The target is a YqcC family protein from Thalassotalea, possibly just one domain of it. The site of interest combines helices and loops, and the binder is a 124-residue nanobody.

Target sequence: MNKSQQLKDLLVALQSELEVLALWQTELPSAAQLASTQPFCVDTLRFEQWLQFIFIPRISAMMDAKQPLPSQISLCPMAEESFKSHGEKAAKLINTIADIDELLSGQRHQTLFVQPQEFRL

Starting nanobody: QVQLVESGGGLVQAGGSLRLSCAASRRISDFFDMAWFRQAPGKEREFVAKINLFLGTTTYGDSVKGRFTISRDNAEYLVYLQMDSLKPEDTAVYYCAASNDISGSSSEEAYAYWGQGTQVTVSS

A model of the two together, with the target as the first chain:
């Protein structure tokens, strides 16, 4: 399975895990929220909103246009902090995000819910 | 191999308007963001405006909000900065910059590619 297909599967899994946790919303953030000067729009969006409305659509569009994918990416630290209150319910979500980081950057900076090597994709 | 070249700077009276252009050596949609920064004499370089090249959303520094407008051309090789209601405090060298930082930060460290700058002087 090539990198682009693996990434497509991971983005599908990412949306599914956000839906399972009731973190996928139907309302579009305002233009003002999307115009943040801060990384990940941390002052105007929750991290799941950034994933839903910025990250997933941008990466999907890049794959469709056959553009180079980002190779310097580390989402998992933000995910672990943002989903702390979900505890173990967020384990699959965190692992999916860590899989995306590893696929794109070759690095896995996960500290929570680390799976044994034999269960990773 | 990325080149950014600013043009359109000059001398203008306070209350006047000026339009800056930034020409890119490749299609601007290849970047996540493009932005304008400026540096007045003796001051730190400051963020002026950016455009997210995927979403089309625009972001402005507080000192220019409502007076400046960032936009892009249809051919996707130019970014513009329309500057209206200019003040002497807007006098600076204006720089075009481009970023591949997916986080969308407006700090200058997020920008990998820079032009050489164009001087804007606003006289009273």
């Amino acid at each position: 399975m090539n990198k682009s297909q693996q990434l497509k599967d991971l983005l599908v899994a990412l949306q599914s895990e956000l839906e399972v946790l009731a973190l996928w919303q139907t309302e579009l953030p305002s233009a003002a929220q999307l115009a943040s000067t801060q990384p990940f729009c941390v002052d105007t969006l929750r991290f799941e909103q950034w994933l839903q409305f910025i990250f997933i659509p941008r990466i999907s569009a890049m794959m469709d246009a056959k553009q180079p994918l980002p190779s310097q990416i580390s989402l998992c630290p933000m995910a672990e902090e943002s989903f702390k209150s979900h505890g173990e319910k967020a384990a699959k979500l965190i692992n999916t995000i860590a899989d995306i980081d590893e696929l794109l950057s070759g690095q896995r900076h996960q500290t929570l819910f680390v799976q044994p090597q034999e269960f990773r994709l | 191999q990325v080149q950014l070249v600013e043009s359109g700077g000059g001398l203008v009276q306070a209350g006047g308007s000026l339009r800056l252009s930034c020409a890119a050596s490749r299609r601007i949609s290849d970047f996540f963001d493009m932005a304008w920064f400026r540096q007045a004499p003796g001051k730190e370089r400051e963020f002026v405006a950016k455009i997210n090249l995927f979403l089309g959303t625009t972001t402005y520094g507080d000192s220019v909000k409502g007076r400046f407008t960032i936009s892009r051309d249809n051919a996707e090789y130019l970014v513009y900065l329309q500057m209206d209601s200019l003040k002497p405090e807007d006098t600076a060298v204006y720089y075009c910059a481009a970023s591949n930082d997916i986080s969308g930060s407006s700090s200058e460290e997020a920008y990998a590619y820079w032009g050489q700058g164009t001087q804007v002087t606003v006289s009273s």

Every structure and binding outcome here comes from computation, with no experimental measurement behind it. Residues are numbered sequentially along each chain rather than by an antibody scheme. Each step mutates the running best, initially the starting nanobody, which has no reliable modelled pose on the target.

## Step 1: F32S and T59Y

Predicted binding with F32S and T59Y worsens. The mutations sit in the binding loops CDR1 and CDR2, respectively, but neither design docks convincingly, so contacts cannot explain the loss.

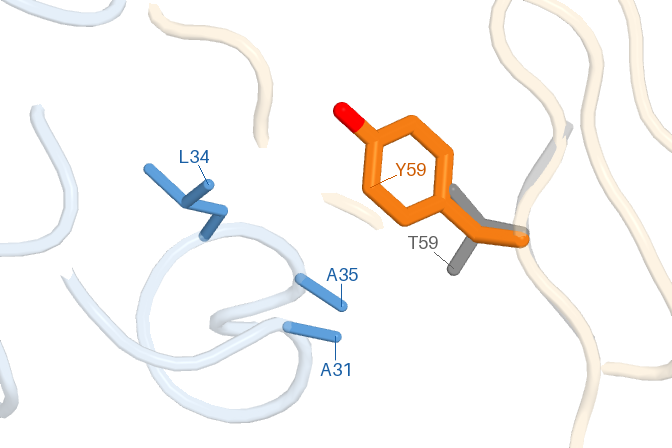
T59Y near target Ala31, Leu34 and Ala35, with the old binder laid onto the new pose, the old side chain gray, the new one orange and target residues blue. Here and below, any dashes link polar atoms that lie close in one sampled model; only those that persist from model to model count as bonds in the text.

## Step 2: S29T and G104S

In the model, S29T in CDR1 and G104S in CDR3 render the binder less sticky toward the target. The pose remains too uncertain to interpret, and the starting design stays.

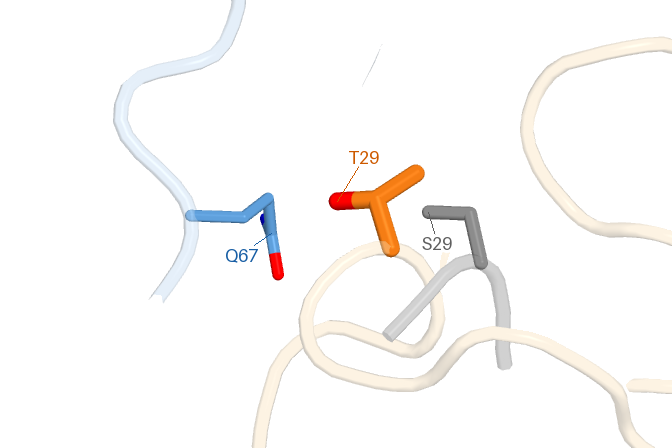
S29T beside target Gln67.

## Step 3: D30E and S106A

After D30E and S106A, the binder shows a predicted gain in affinity over the running best. A credible pose now emerges. In CDR3, Ala106 rests against target Thr37, and their backbones share a hydrogen bond. In CDR1, Glu30 only grazes target Gln67. Either mutation could be responsible, and both carry forward.

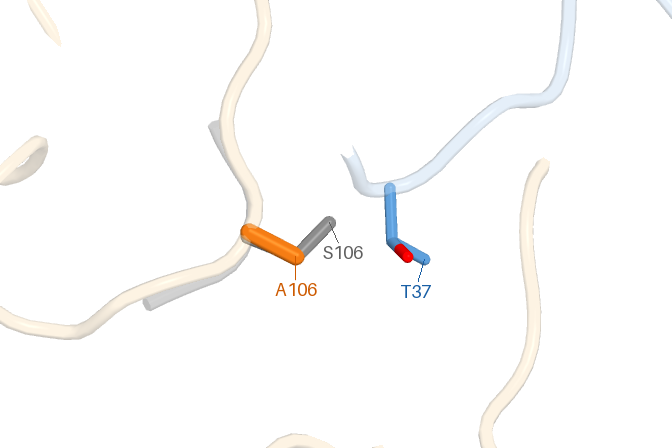
S106A beside target Thr37.

## Step 4: F54W, L55V and S105M

Following F54W, L55V and S105M, the nanobody is predicted to bind far more weakly. Beforehand, CDR2's Phe54 lies against target Pro57, Arg58 and Ala61, its neighbour Leu55 brushes target Leu34, Phe53 and Ile54, and CDR3's Ser105 meets target Pro39. Afterward, no dependable pose remains. Added bulk may be at fault, though the effects cannot be separated, and all three mutations are dropped.

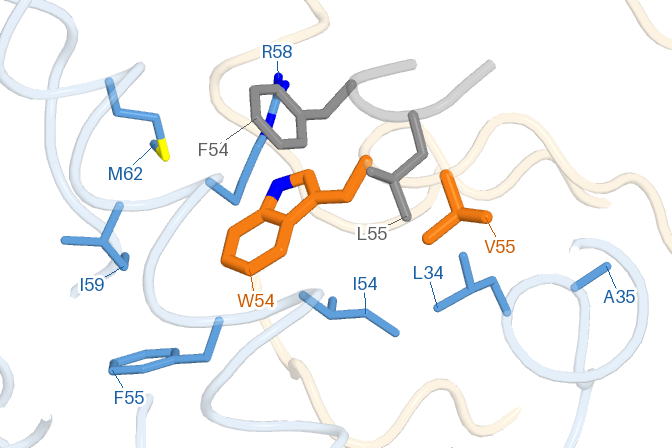
F54W and L55V with target residues including Leu34, Ile54, Arg58 and Met62.

## Step 5: F32V, F54Q and T59S

One would expect the variant with F32V, F54Q and T59S to bind far more tightly than the running best. Gln54 keeps the phenylalanine's contacts with target Arg58 and Ala61, trades Pro57 for Met62, and hydrogen bonds to target Gln67. The smaller Val32 still touches target Arg58 but gives up a backbone hydrogen bond to it, along with contacts to Met62 and Pro70. Ser59 preserves threonine's hydrogen bond to the target Ala35 backbone, without the packing.

Elsewhere, binder Leu55 settles against target Pro57 and Arg58, and framework Phe47 reaches target Thr37. Removing two aromatic rings may let the binder seat better, but no single mutation can take the credit. All three carry forward.

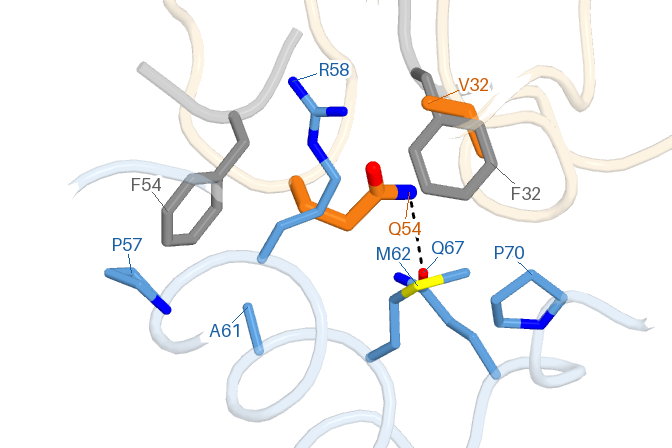
F54Q and F32V with target Pro57, Arg58, Ala61, Met62, Gln67 and Pro70.

## Step 6: G104A

Computed binding with G104A worsens sharply. Both residues only skim target Ser36, Thr37, Gln38 and Arg58, and binder Asn52 even gains contact with that arginine, so the contacts do not explain the loss. CDR3 may need a backbone shape or close fit that glycine allows. Gly104 stays.

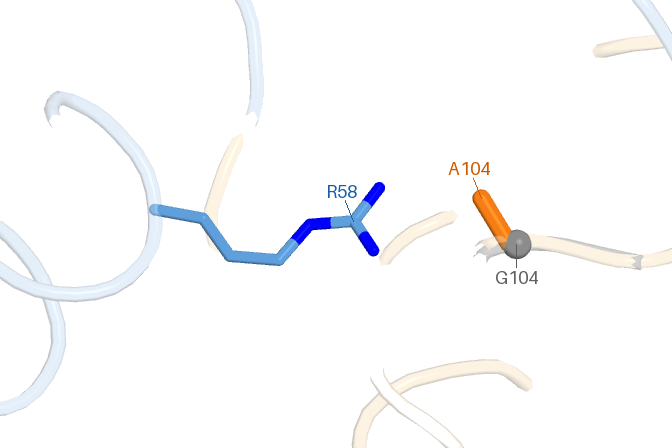
G104A beside target Arg58.

## Step 7: S29N

S29N leaves the modelled binder about as sticky as before. Serine and asparagine, both small and polar, lie against target Gln67 alike. The running best keeps Ser29.

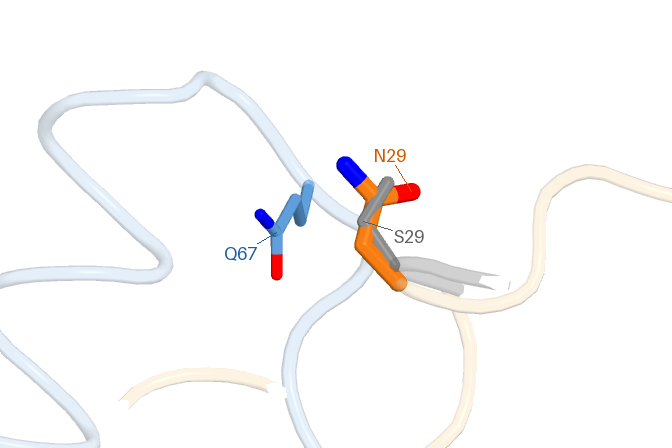
S29N beside target Gln67.

## Step 8: Q54W

After Q54W, the binder shows a large loss in predicted affinity. Tryptophan covers target Arg58, Ala61 and Met62, as glutamine does, and spreads onto Ala65 and Gln67, while binder Leu55 gains target Ile54. However, the hydrogen bond to target Gln67 disappears, as does one from the binder's Ile102 backbone to target Arg58. This spot seems to suit a slim, neutral amide better than a broad ring, and Gln54 stays.

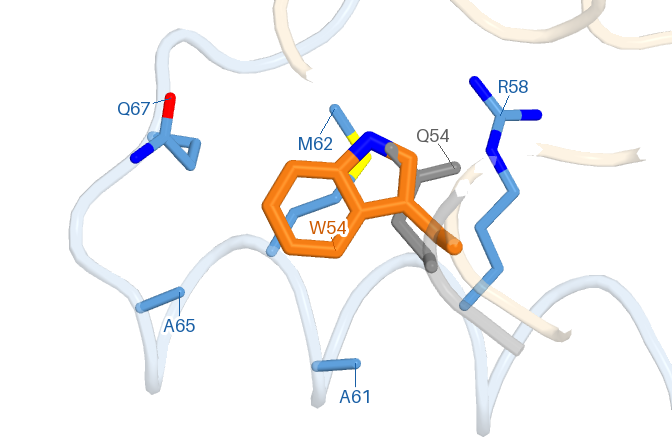
Q54W with target Arg58, Ala61, Met62, Ala65 and Gln67.

## Step 9: L55A

Following L55A, the nanobody is expected to bind much more weakly. Leucine nestles against target Pro57 and Arg58, whereas alanine makes no lasting contact. Losing a nonpolar cover for the proline ring and arginine's carbon chain is the likely cost, and Leu55 is retained.

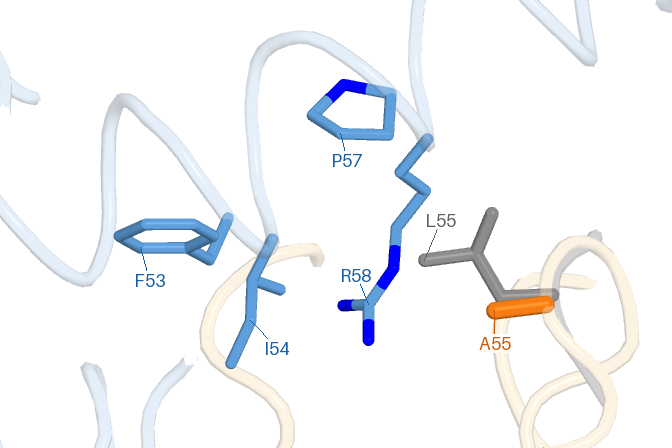
L55A with target Phe53, Ile54, Pro57 and Arg58.

## Step 10: T57I

One would expect the T57I variant to bind more tightly than the running best. At this CDR2 position, threonine hardly reaches target Leu34 and Ala35, while isoleucine sits against both, plausibly a better match for two nonpolar side chains.

Target Arg58 also changes partners. It loses its hydrogen bond to the binder's Ile102 backbone but gains a salt bridge with binder Asp33 and hydrogen bonds with binder Asn52 and Gln54. T57I carries forward.

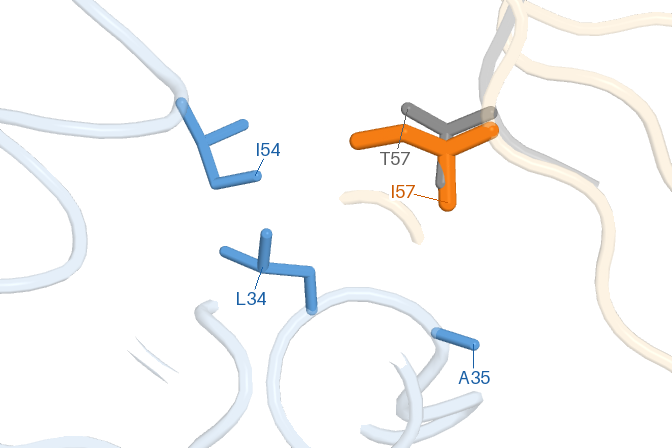
T57I with target Leu34, Ala35 and Ile54.

## Step 11: S59R

Predicted binding with S59R worsens greatly. The new arginine touches target Ala35 and Thr37 but lacks serine's hydrogen bond to the Ala35 backbone. Target Arg58 returns to binder Ile102 and loses its bonds with Asp33 and Asn52, while binder Glu30 leaves target Pro68. A long, charged side chain here may shift the wider interface, and Ser59 stays.

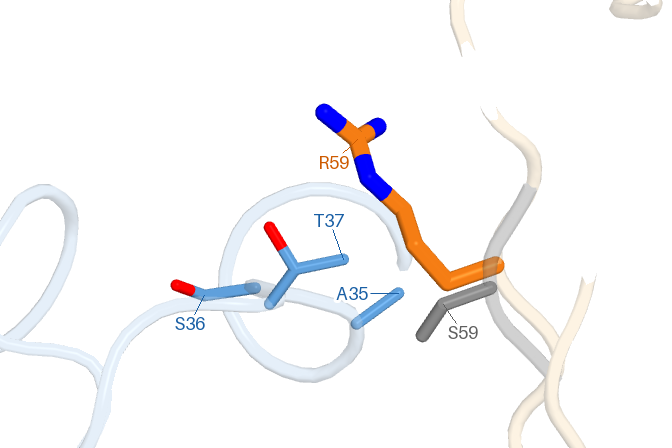
S59R with target Ala35, Ser36 and Thr37.

## Step 12: F31L, I57V and S103I

In the model, F31L, I57V and S103I make the binder less sticky. Leu31 grazes target Gln67, where Phe31 has no steady contact. Val57 holds target Ala35 but loses Leu34. In CDR3, Ile103 keeps serine's packing against target Pro39 and Phe40 and its backbone hydrogen bond with Phe40.

Target Arg58 gains packing from binder Asn52 and Ile102 but loses Val32, while binder Leu55 and Ile102 part from target Ile54 and Trp50, respectively. Thinner hydrophobic contact may explain the result, though no one mutation is isolated. None is kept.

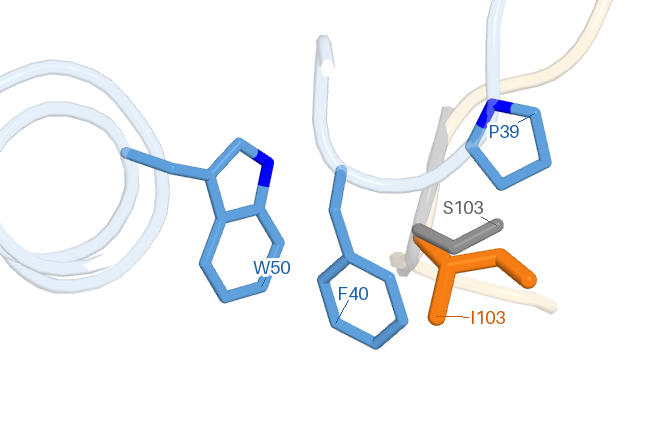
S103I with target Pro39, Phe40 and Trp50.

## Step 13: S29A, Q54D and S105P

After S29A, Q54D and S105P, computed affinity falls far below the running best. Ala29 remains peripheral, and Pro105 meets target Pro39 as serine does. Asp54 forms a salt bridge with target Arg58 but no longer reaches Ala61. Among other shifts, binder Asn52 loses its hydrogen bond to that arginine, and binder Glu30 leaves target Pro68. Aspartate may be too short, or proline may constrain CDR3. The set is discarded.

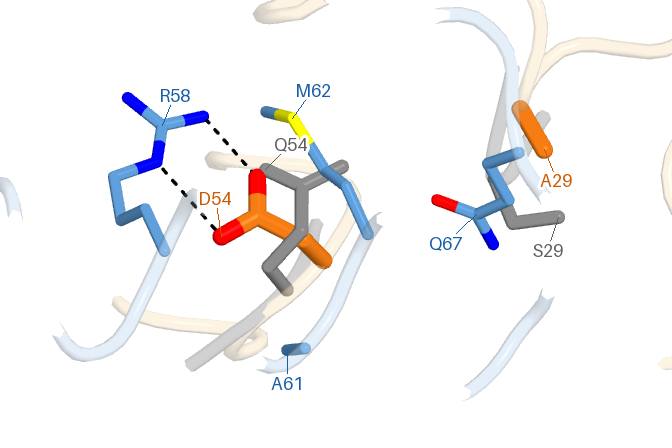
Q54D and S29A with target Arg58, Ala61, Met62 and Gln67.

## Step 14: A112D

Following A112D, the nanobody is predicted to bind about as strongly as before. Neither residue at this CDR3 position steadily touches the target, which probably explains the tolerance, although binder Val32 gains a backbone hydrogen bond to target Arg58. Ala112 stays.

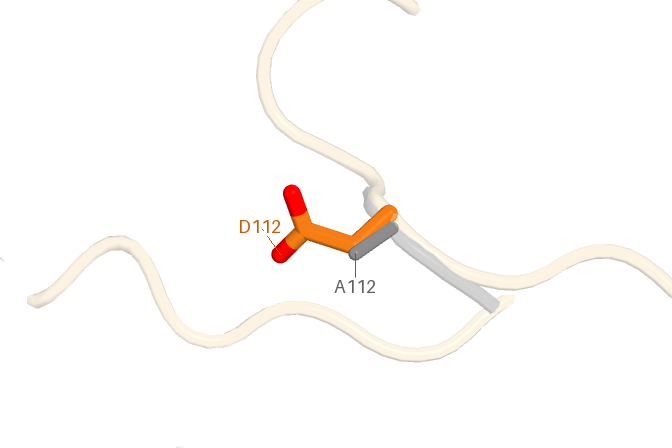
A112D, with no target residue close enough to draw.

## Step 15: S29N, Q54W and S105I

One would expect the variant with S29N, Q54W and S105I to bind far more weakly than the running best. Asn29 still skims target Gln67, and Ile105 still meets target Pro39. Trp54 covers more surface but loses glutamine's hydrogen bond to target Arg58, which also loses its bonds with binder Asp33 and Asn52. Given step 8, tryptophan is the likeliest cause. None of the three is kept.

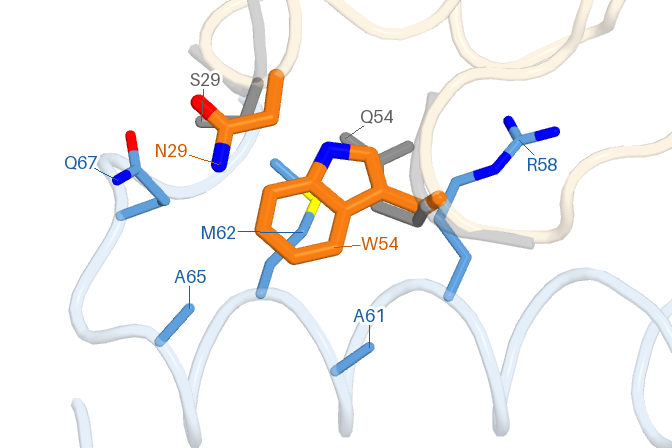
Q54W and S29N with target Arg58, Ala61, Met62, Ala65 and Gln67.

## What this target wants

The best design overall comes from step 10 and carries D30E, F32V, F54Q, T57I, T59S and S106A. It has a confidently modelled interface and is predicted to bind far better than the start.

Final nanobody: QVQLVESGGGLVQAGGSLRLSCAASRRISEFVDMAWFRQAPGKEREFVAKINLQLGITSYGDSVKGRFTISRDNAEYLVYLQMDSLKPEDTAVYYCAASNDISGSASEEAYAYWGQGTQVTVSS

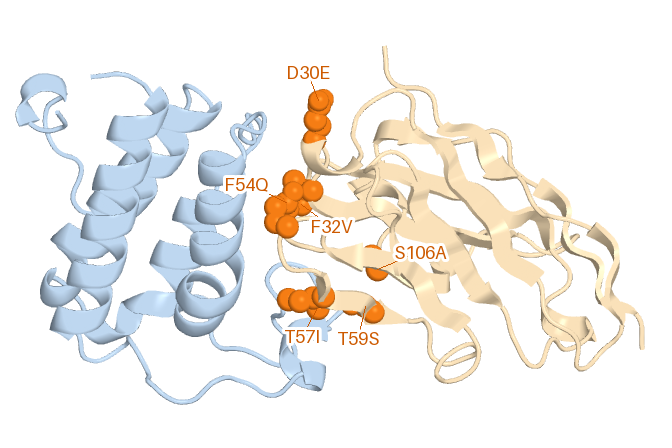
The final complex, with the target pale blue, the binder pale orange and side chains that differ from the start as orange spheres.

The predictions favor surrounding target Arg58 with polar partners from binder Asp33, Asn52 and Gln54, plus nonpolar packing from Val32 and Leu55. Near target Leu34 and Ala35, they favor a hydrophobic side chain with isoleucine's reach at binder position 57 and a small hydroxyl at 59.

In the favored CDR3, Ile102 lies against target Trp50, Phe55, Pro70 and Ile73. Binder Ser103 and Ala106 pair backbone to backbone with target Phe40 and Thr37, respectively, and position 104 stays glycine.

The predictions argue against tryptophan at binder position 54, arginine at 59, and alanine at 55 or 104. Extra contact or a new salt bridge is no guarantee of a predicted gain, especially when existing hydrogen bonds are lost along the way.